Our target was a DUF7768 domain-containing protein from Eubacteriales.

Target sequence: MDEHNSEGCPEHIATLSLDCAAQKEIRRRSLVYICSPFAGDTKHNIIRVLGYCRFAVSKGFIPLAPHLHYPQFMDDSDQKERELGLYFALVLLSKCDQLWVFGHRVSDGMAQEISKAKKQGIPIRHFTEKCEEVQVT

Starting binder sequence: MKFLYSDNPEINAFFIGMFQILPVDPKDVRKKVKKYGAKEVVKEFVKMLKELDLIDKFPELEEFVKS

This is the structural model for those sequences.
Amino acid sequence: MDEHNSEGCPEHIATLSLDCAAQKEIRRRSLVYICSPFAGDTKHNIIRVLGYCRFAVSKGFIPLAPHLHYPQFMDDSDQKERELGLYFALVLLSKCDQLWVFGHRVSDGMAQEISKAKKQGIPIRHFTEKCEEVQVT
Amino acid sequence: MKFLYSDNPEINAFFIGMFQILPVDPKDVRKKVKKYGAKEVVKEFVKMLKELDLIDKFPELEEFVKS
């Protein structure tokens, strides 16, 4: 029997392994929920959200943008799956340390996320689309 | 839903979050859940999250693994 530190791990689950440098980059970072428009011009909004995620990474945060990933594995034409997607997003928001709101327009979906953050005492920060922090009066 | 990983909704939300937090391939994770079951895959994520000092954000995982 060799070392136990790699014992019993199925080879396929080991492909979840992280580069040691990547693990150290993620370790202890705060989670931030990326709140920005998604519905409507979805392709344009996806590009913007990716930019906001890069901005959050540059500030030392782990960005969460659940709406980026739902079309990859959910059927948006199904009402139950859309409702599950919203539920999953709000569950993930509840695990974040901050909510970051981007842009000057607040959609109905964004308003729901902002309302949940306020109810849970999650700090809310506002940014322009150019990732410049602004003060909300 | 054909891509759900568990009949526990919080575990499904967990998997969606992990695809954004960790550099893991969602398609590969989905294959492993089908082959080994959600509990075994979640056990490996628990180990990684403990090493990353992030496990406190996901208290539901230990209950799921033990159920």

All structures here were computed, and each effect on binding is a judgment drawn from a model's assessment of the interface, not from measurement.

We began with A13R, in the binder's first helix. The starting design, our first template, had no dependable docking position, so A13 had no partners we could name. Predicted affinity was lower. The variant did not settle on the target either, leaving no contacts to explain the decline.

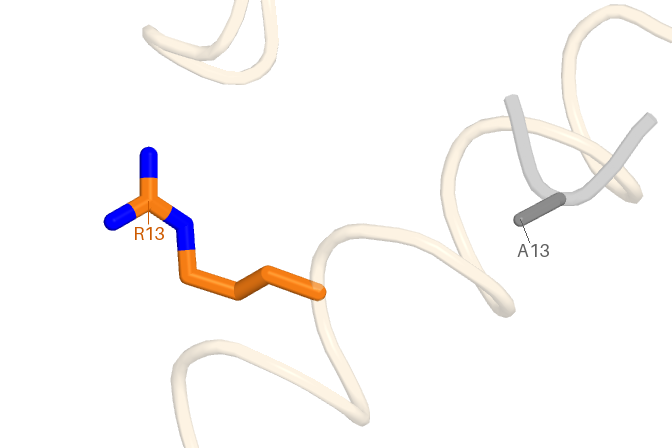
A13R with the old binder overlaid on the new pose and no target residue near enough to draw; close-ups show old side chains in gray, new ones in orange and target residues in blue. Throughout, dashed lines are the polar contacts of just the one model drawn; the description keeps to bonds found in a majority of the models.

Next came M48L, in the third helix, again at a residue without assignable partners. Predicted affinity was essentially unchanged. The leucine lay against the target's L16 and L18, but trading one hydrophobic side chain for another brought no evident advantage, so the template stayed.

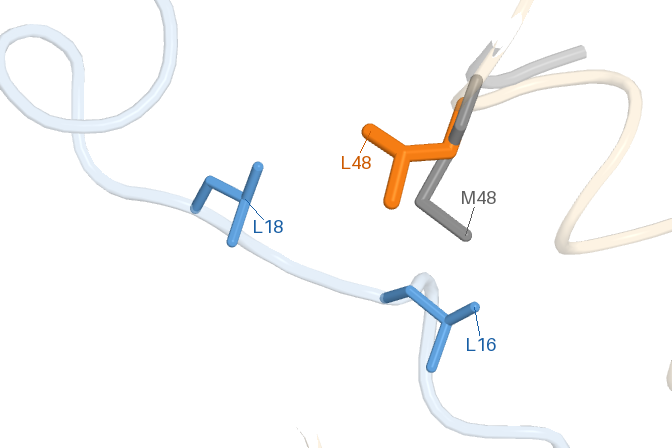
M48L with target L16 and L18.

In the same helix, E40F replaced a glutamate whose place on the target was equally uncertain. This swap was computed to be strongly favorable, and it became the template. The binder now had a defined pose, yet F40 only grazed the target's I13. So little contact does not account for so large a change; the effect may have been indirect.

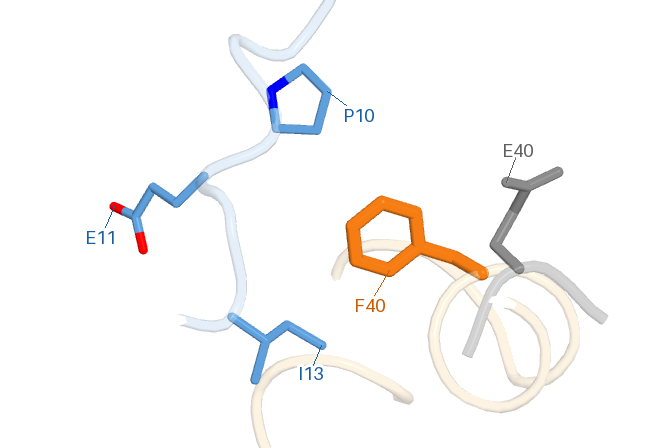
E40F with target P10, E11 and I13.

L54F changed a loop residue that rested on the target's R28. Predicted affinity was much lower. The ring reached target I26, R28, R29 and I62, and binder I16 picked up target Y70. However, I16 lost target P66, and binder F14 lost target V91 and K95. Making room for the ring may have disturbed the seating of the first helix.

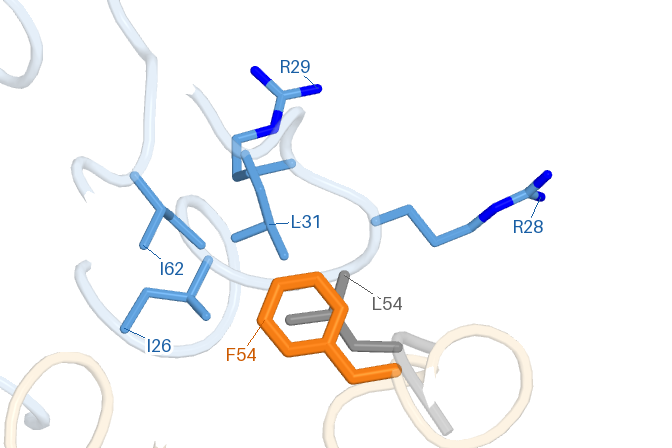
L54F with target I26, R28, R29 and I62.

Within that first helix, Q20K altered a glutamine that fitted against target L64, A65 and H69 and hydrogen-bonded to the backbone of A65. The swap was computed to be strongly unfavorable. No reliable pose remained, perhaps because lysine put a charge into a snug site suited to a neutral amide.

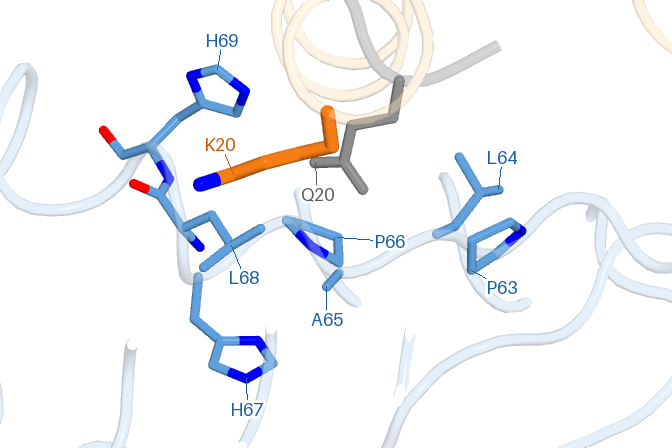
Q20K overlaid on the earlier pose, with target residues P63 through H69.

V29L/F58L paired a second-helix valine, which made no persistent target contact, with a loop phenylalanine lying on target L31 and K95. Predicted affinity fell sharply, and the docking became uncertain. Leucine may have covered that patch less well than a ring, though the swap at 29 could also have upset the binder's fold.

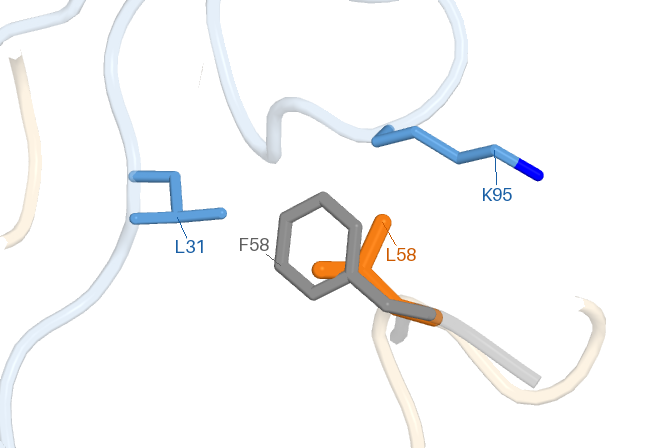
F58L with target L31 and K95.

E51Q/F58E changed that phenylalanine again, along with a third-helix glutamate that hydrogen-bonded to target Q23. This pair was computed to be highly unfavorable, and it had no settled pose. Both variants lacking F58 had now fared poorly, suggesting that its ring mattered, although neither tested it alone.

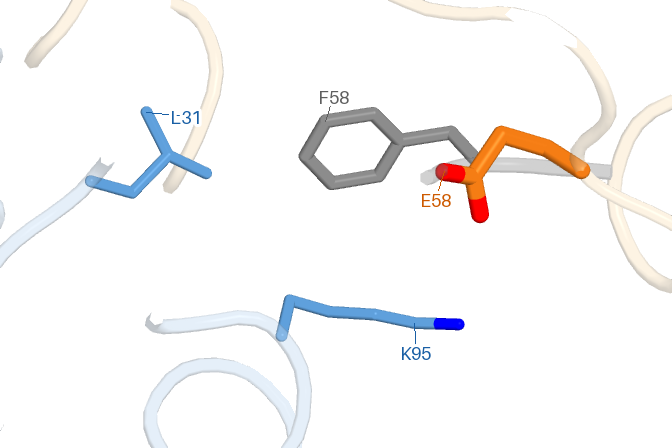
F58E overlaid on the earlier pose, with target L31 and K95.

At the end of the third helix, L52R replaced a leucine that touched target L18, Q23 and I26 and shared a backbone hydrogen bond with target R28. Predicted affinity was higher, and the swap entered the template. R52 itself only brushed R28, but binder D56 gained a salt bridge to that target arginine. The benefit may have come from a local rearrangement that brought those opposite charges together.

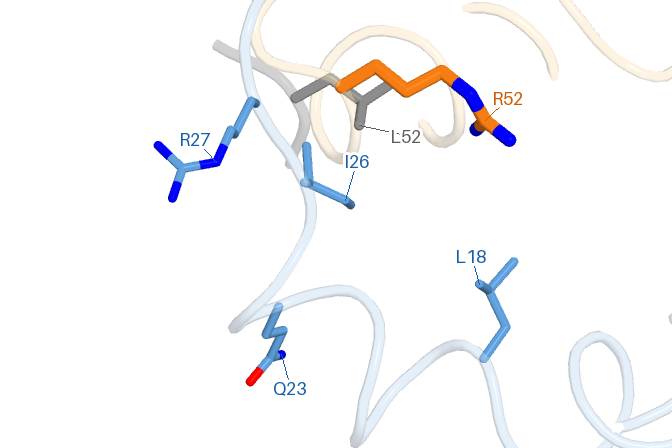
L52R with target L18, Q23, I26 and R27.

Next door, E51D shortened a glutamate that, in this template, had no lasting target partner. The computed effect was neutral. Aspartate kept the charge and made only glancing contact with target Q23, so presumably little was gained or lost. We kept the glutamate.

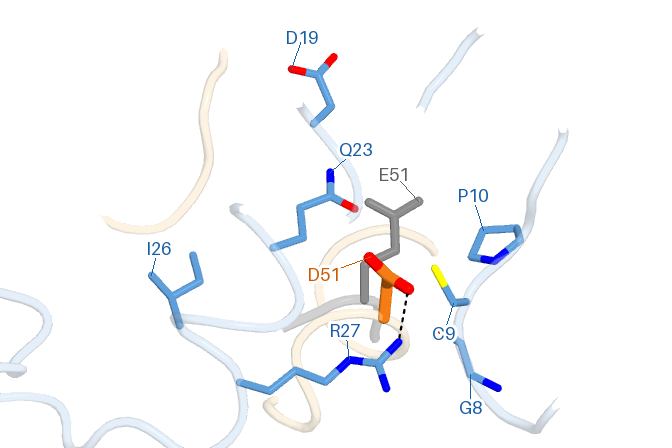
E51D with target residues including Q23, I26 and R27.

Y5S removed an aromatic ring from the binder's opening loop, where it had no regular contact with the target. Predicted affinity dropped a long way. Serine made no steady contact either, while target F73 lost binder K2 and gained binder F19. The tyrosine may have helped organize the loop, but these contacts do not settle the cause.

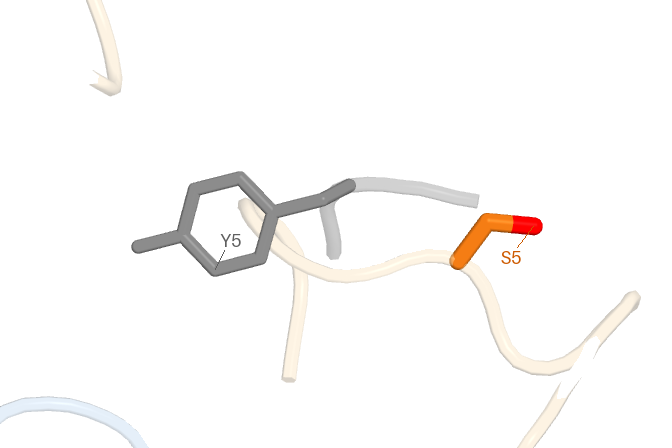
Y5S with the old binder overlaid on the new pose and no target residue within drawing range.

E44V/D53Q combined a third-helix glutamate that had no steady partner with a loop aspartate resting on target R28. The pair was computed to be favorable, and both swaps were carried forward. V44 met target L16 and L18. Q53 lay against target E25 and R28, hydrogen-bonded to the backbone of I26, and used its own backbone to bond to R28. Binder E51 gained contact with target K24 and a backbone-to-backbone bond with I26, which binder R52 now touched too. Either the hydrophobic patch or the better-fastened target loop could have helped.

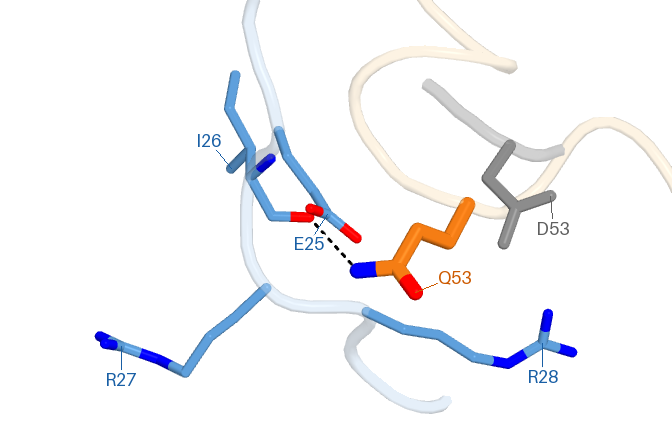
D53Q with target E25, I26, R27 and R28.

Back in the first helix, I16K replaced an isoleucine nestled against target P66, Y70 and F88. Predicted affinity was far lower, and the binder no longer docked consistently. Burying a charge among those rings, with no acidic partner among them, was probably costly.

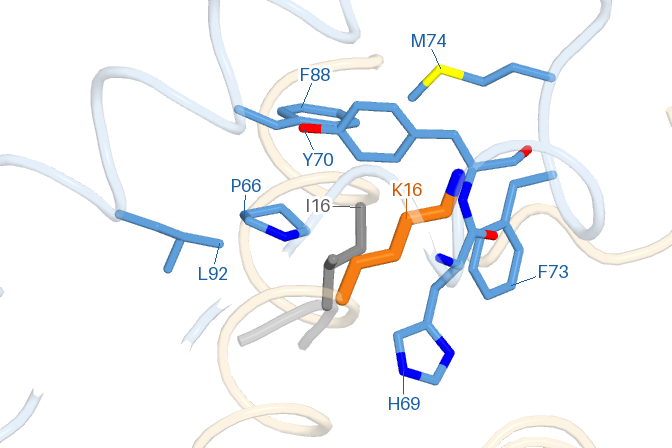
I16K overlaid on the earlier pose, with target residues including P66, Y70 and F88.

G17A/E60S changed a first-helix glycine in light contact with target L64 and L92, and a fourth-helix glutamate that formed a salt bridge with target K95. The combination was computed to be very unfavorable. A17 pressed on L92, while S60 had no steady partner. Binder M1 also lost its backbone bond to target E81, and binder P9 and A13 lost target Y87 and V91, respectively. The added methyl may have nudged the helix, or the missing salt bridge may have loosened the complex.

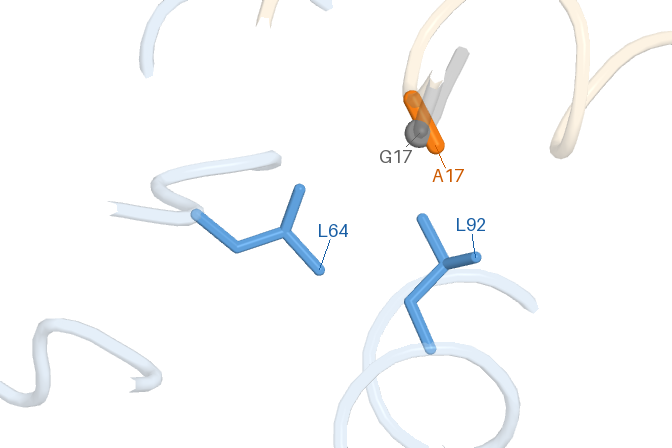
G17A with target L64 and L92.

A13N/F64W revisited the first-helix alanine, now lying on target F88 and V91, and changed a fourth-helix phenylalanine with no sustained target contact. Predicted affinity rose, making this the template. In a shifted pose, N13 hydrogen-bonded to target Y70 and the backbone of F88, and sat against F88 and L92. Binder P9 moved from target Y87 to F88, binder E10 bonded to Y87, and binder I16 reached target H69. Meanwhile, binder N12 left F88 and M1 lost its backbone bond to target E81.

A compact amide may have suited this site better than the long, charged arginine tried in the starting design. W64 still had no steady target partner, but we could not exclude a contribution through the fold.

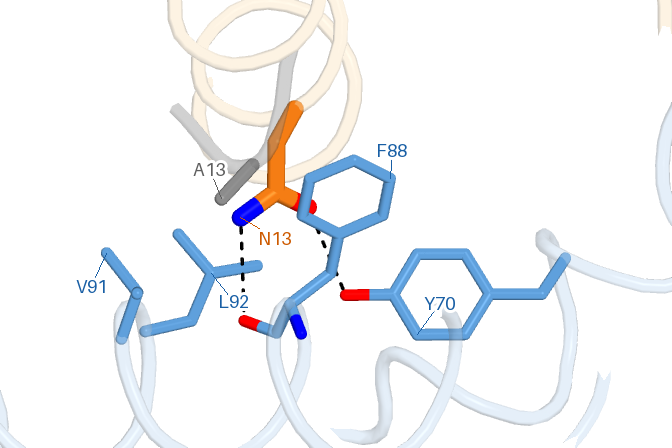
A13N with target Y70, F88, V91 and L92.

M1T/Q20T put threonine at two positions. M1 had lain on target M74, E81 and L84, and Q20 had touched target L64 and H69 while bonding to the backbone of A65. Predicted affinity was lower. T1 had no stable contact, whereas T20 touched A65 and bonded to the target backbone at P63 and A65. Binder F58 gained target L31, and binder L54 lost target R28. The extra hydrogen bond apparently did not repay the reach lost with two shorter side chains.

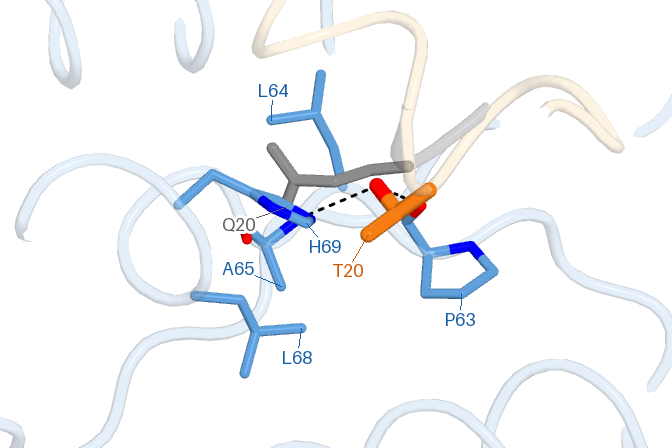
Q20T with the old binder overlaid on the new pose, showing target P63, L64, A65, L68 and H69.

K57V changed a busy loop lysine. It lay on target L31, formed a salt bridge with D97 and exchanged hydrogen bonds involving backbone atoms with K95, though it also sat near the like charge of target R28. The swap was computed to be strongly unfavorable, and no dependable pose emerged. Valine had neither the length nor the charge to engage D97, which likely outweighed any relief from repulsion.

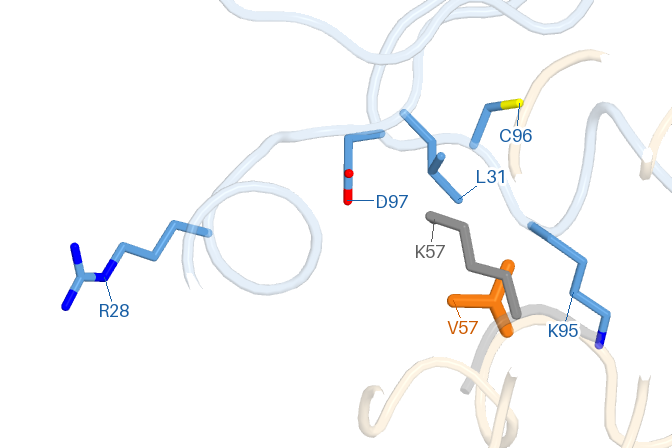
K57V with target R28, L31, K95, C96 and D97.

L4F/E51Y introduced two rings. L4, in the opening loop, had skimmed target Q72 and F73, and E51 had a backbone-to-backbone bond with target I26. Predicted affinity was much lower, with the binder's placement unresolved. Since aspartate had been tolerated at 51, added bulk at either site was a plausible, but unproven, cause.

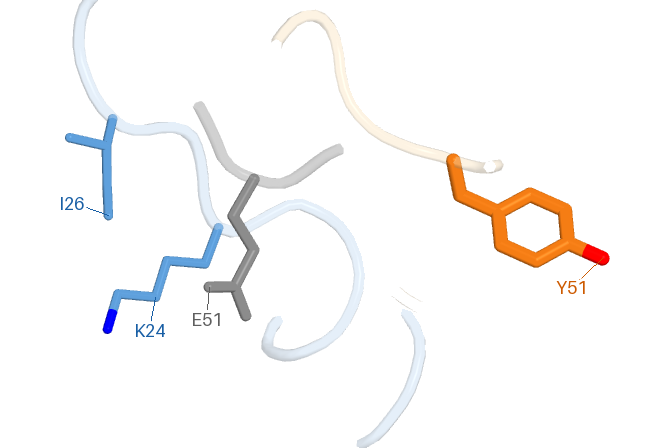
E51Y overlaid on the earlier pose, with target K24 and I26.

F19V shrank a first-helix residue that made only faint contact with target H69. The computed effect was large and unfavorable. Valine had no steady partner and the pose moved, costing binder M1, E10 and F14 their respective contacts with target L84, Y87 and V91. The phenylalanine may have supported the helix from within the binder, and valine is also a poorer helix former.

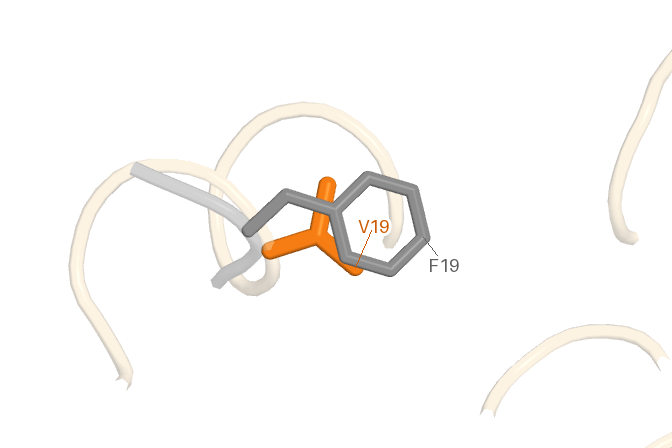
F19V with the old binder overlaid on the new pose and no target residue close enough to show.

L4M/Q53I changed the leucine at the edge of target Q72 and F73, together with the glutamine that bonded to the backbone of target I26 and held R28. Predicted affinity fell steeply, and the docking was again uncertain. Isoleucine could not supply a side-chain hydrogen bond, a reasonable explanation, although both variants altering L4 had fared poorly too.

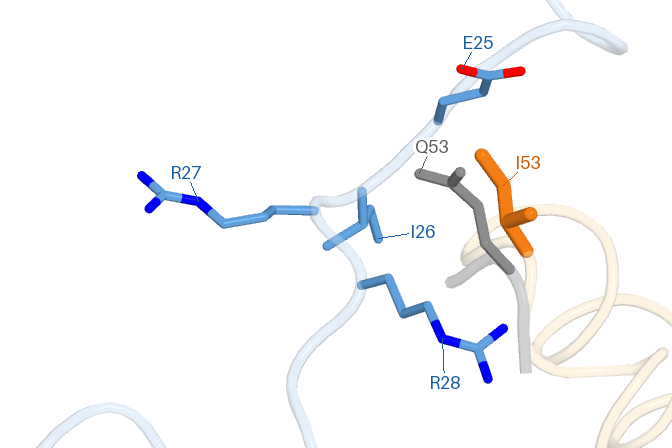
Q53I overlaid on the earlier pose, with target E25, I26, R27 and R28.

The best design overall was therefore the template carrying A13N/E40F/E44V/L52R/D53Q/F64W. Its predicted affinity was far higher than that of the start, and its interface was modelled with confidence.

Final binder sequence: MKFLYSDNPEINNFFIGMFQILPVDPKDVRKKVKKYGAKFVVKVFVKMLKERQLIDKFPELEEWVKS

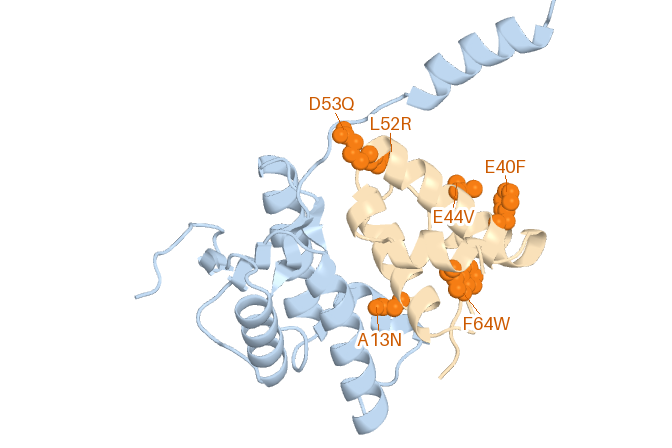
The final complex, with the target in pale blue, the binder in pale orange and side chains that differ from the start as orange spheres.

So what did this target want? The predictions favored a first helix with hydrophobic side chains on the target's nonpolar surface: F14 on V91, L92 and K95, I16 on H69, Y70 and F73, and I21 on L31, I62 and L64. Neutral amides at binder positions 13 and 20 supplied hydrogen bonds, including to the target backbone at F88 and A65. Binder M1, F3, P9 and E10 extended this surface over target M74, F73, F88 and Y87, respectively.

Along binder positions 51 to 60, the predictions favored hydrogen bonds from E51 and Q53 to the target's I26, arginine at 52, leucine at 54 and a ring at 58 against target K95. Three charge pairs completed the region: binder D56 with target R28, binder K57 with target D97, and binder E60 with target K95.

The predictions argued against lysine at 16 or 20, a ring at 54 and loss of the lysine at 57, and more tentatively against enlarging G17. They also favored keeping Y5, F19 and F40, whose large computed effects came with little or no direct contact with the target.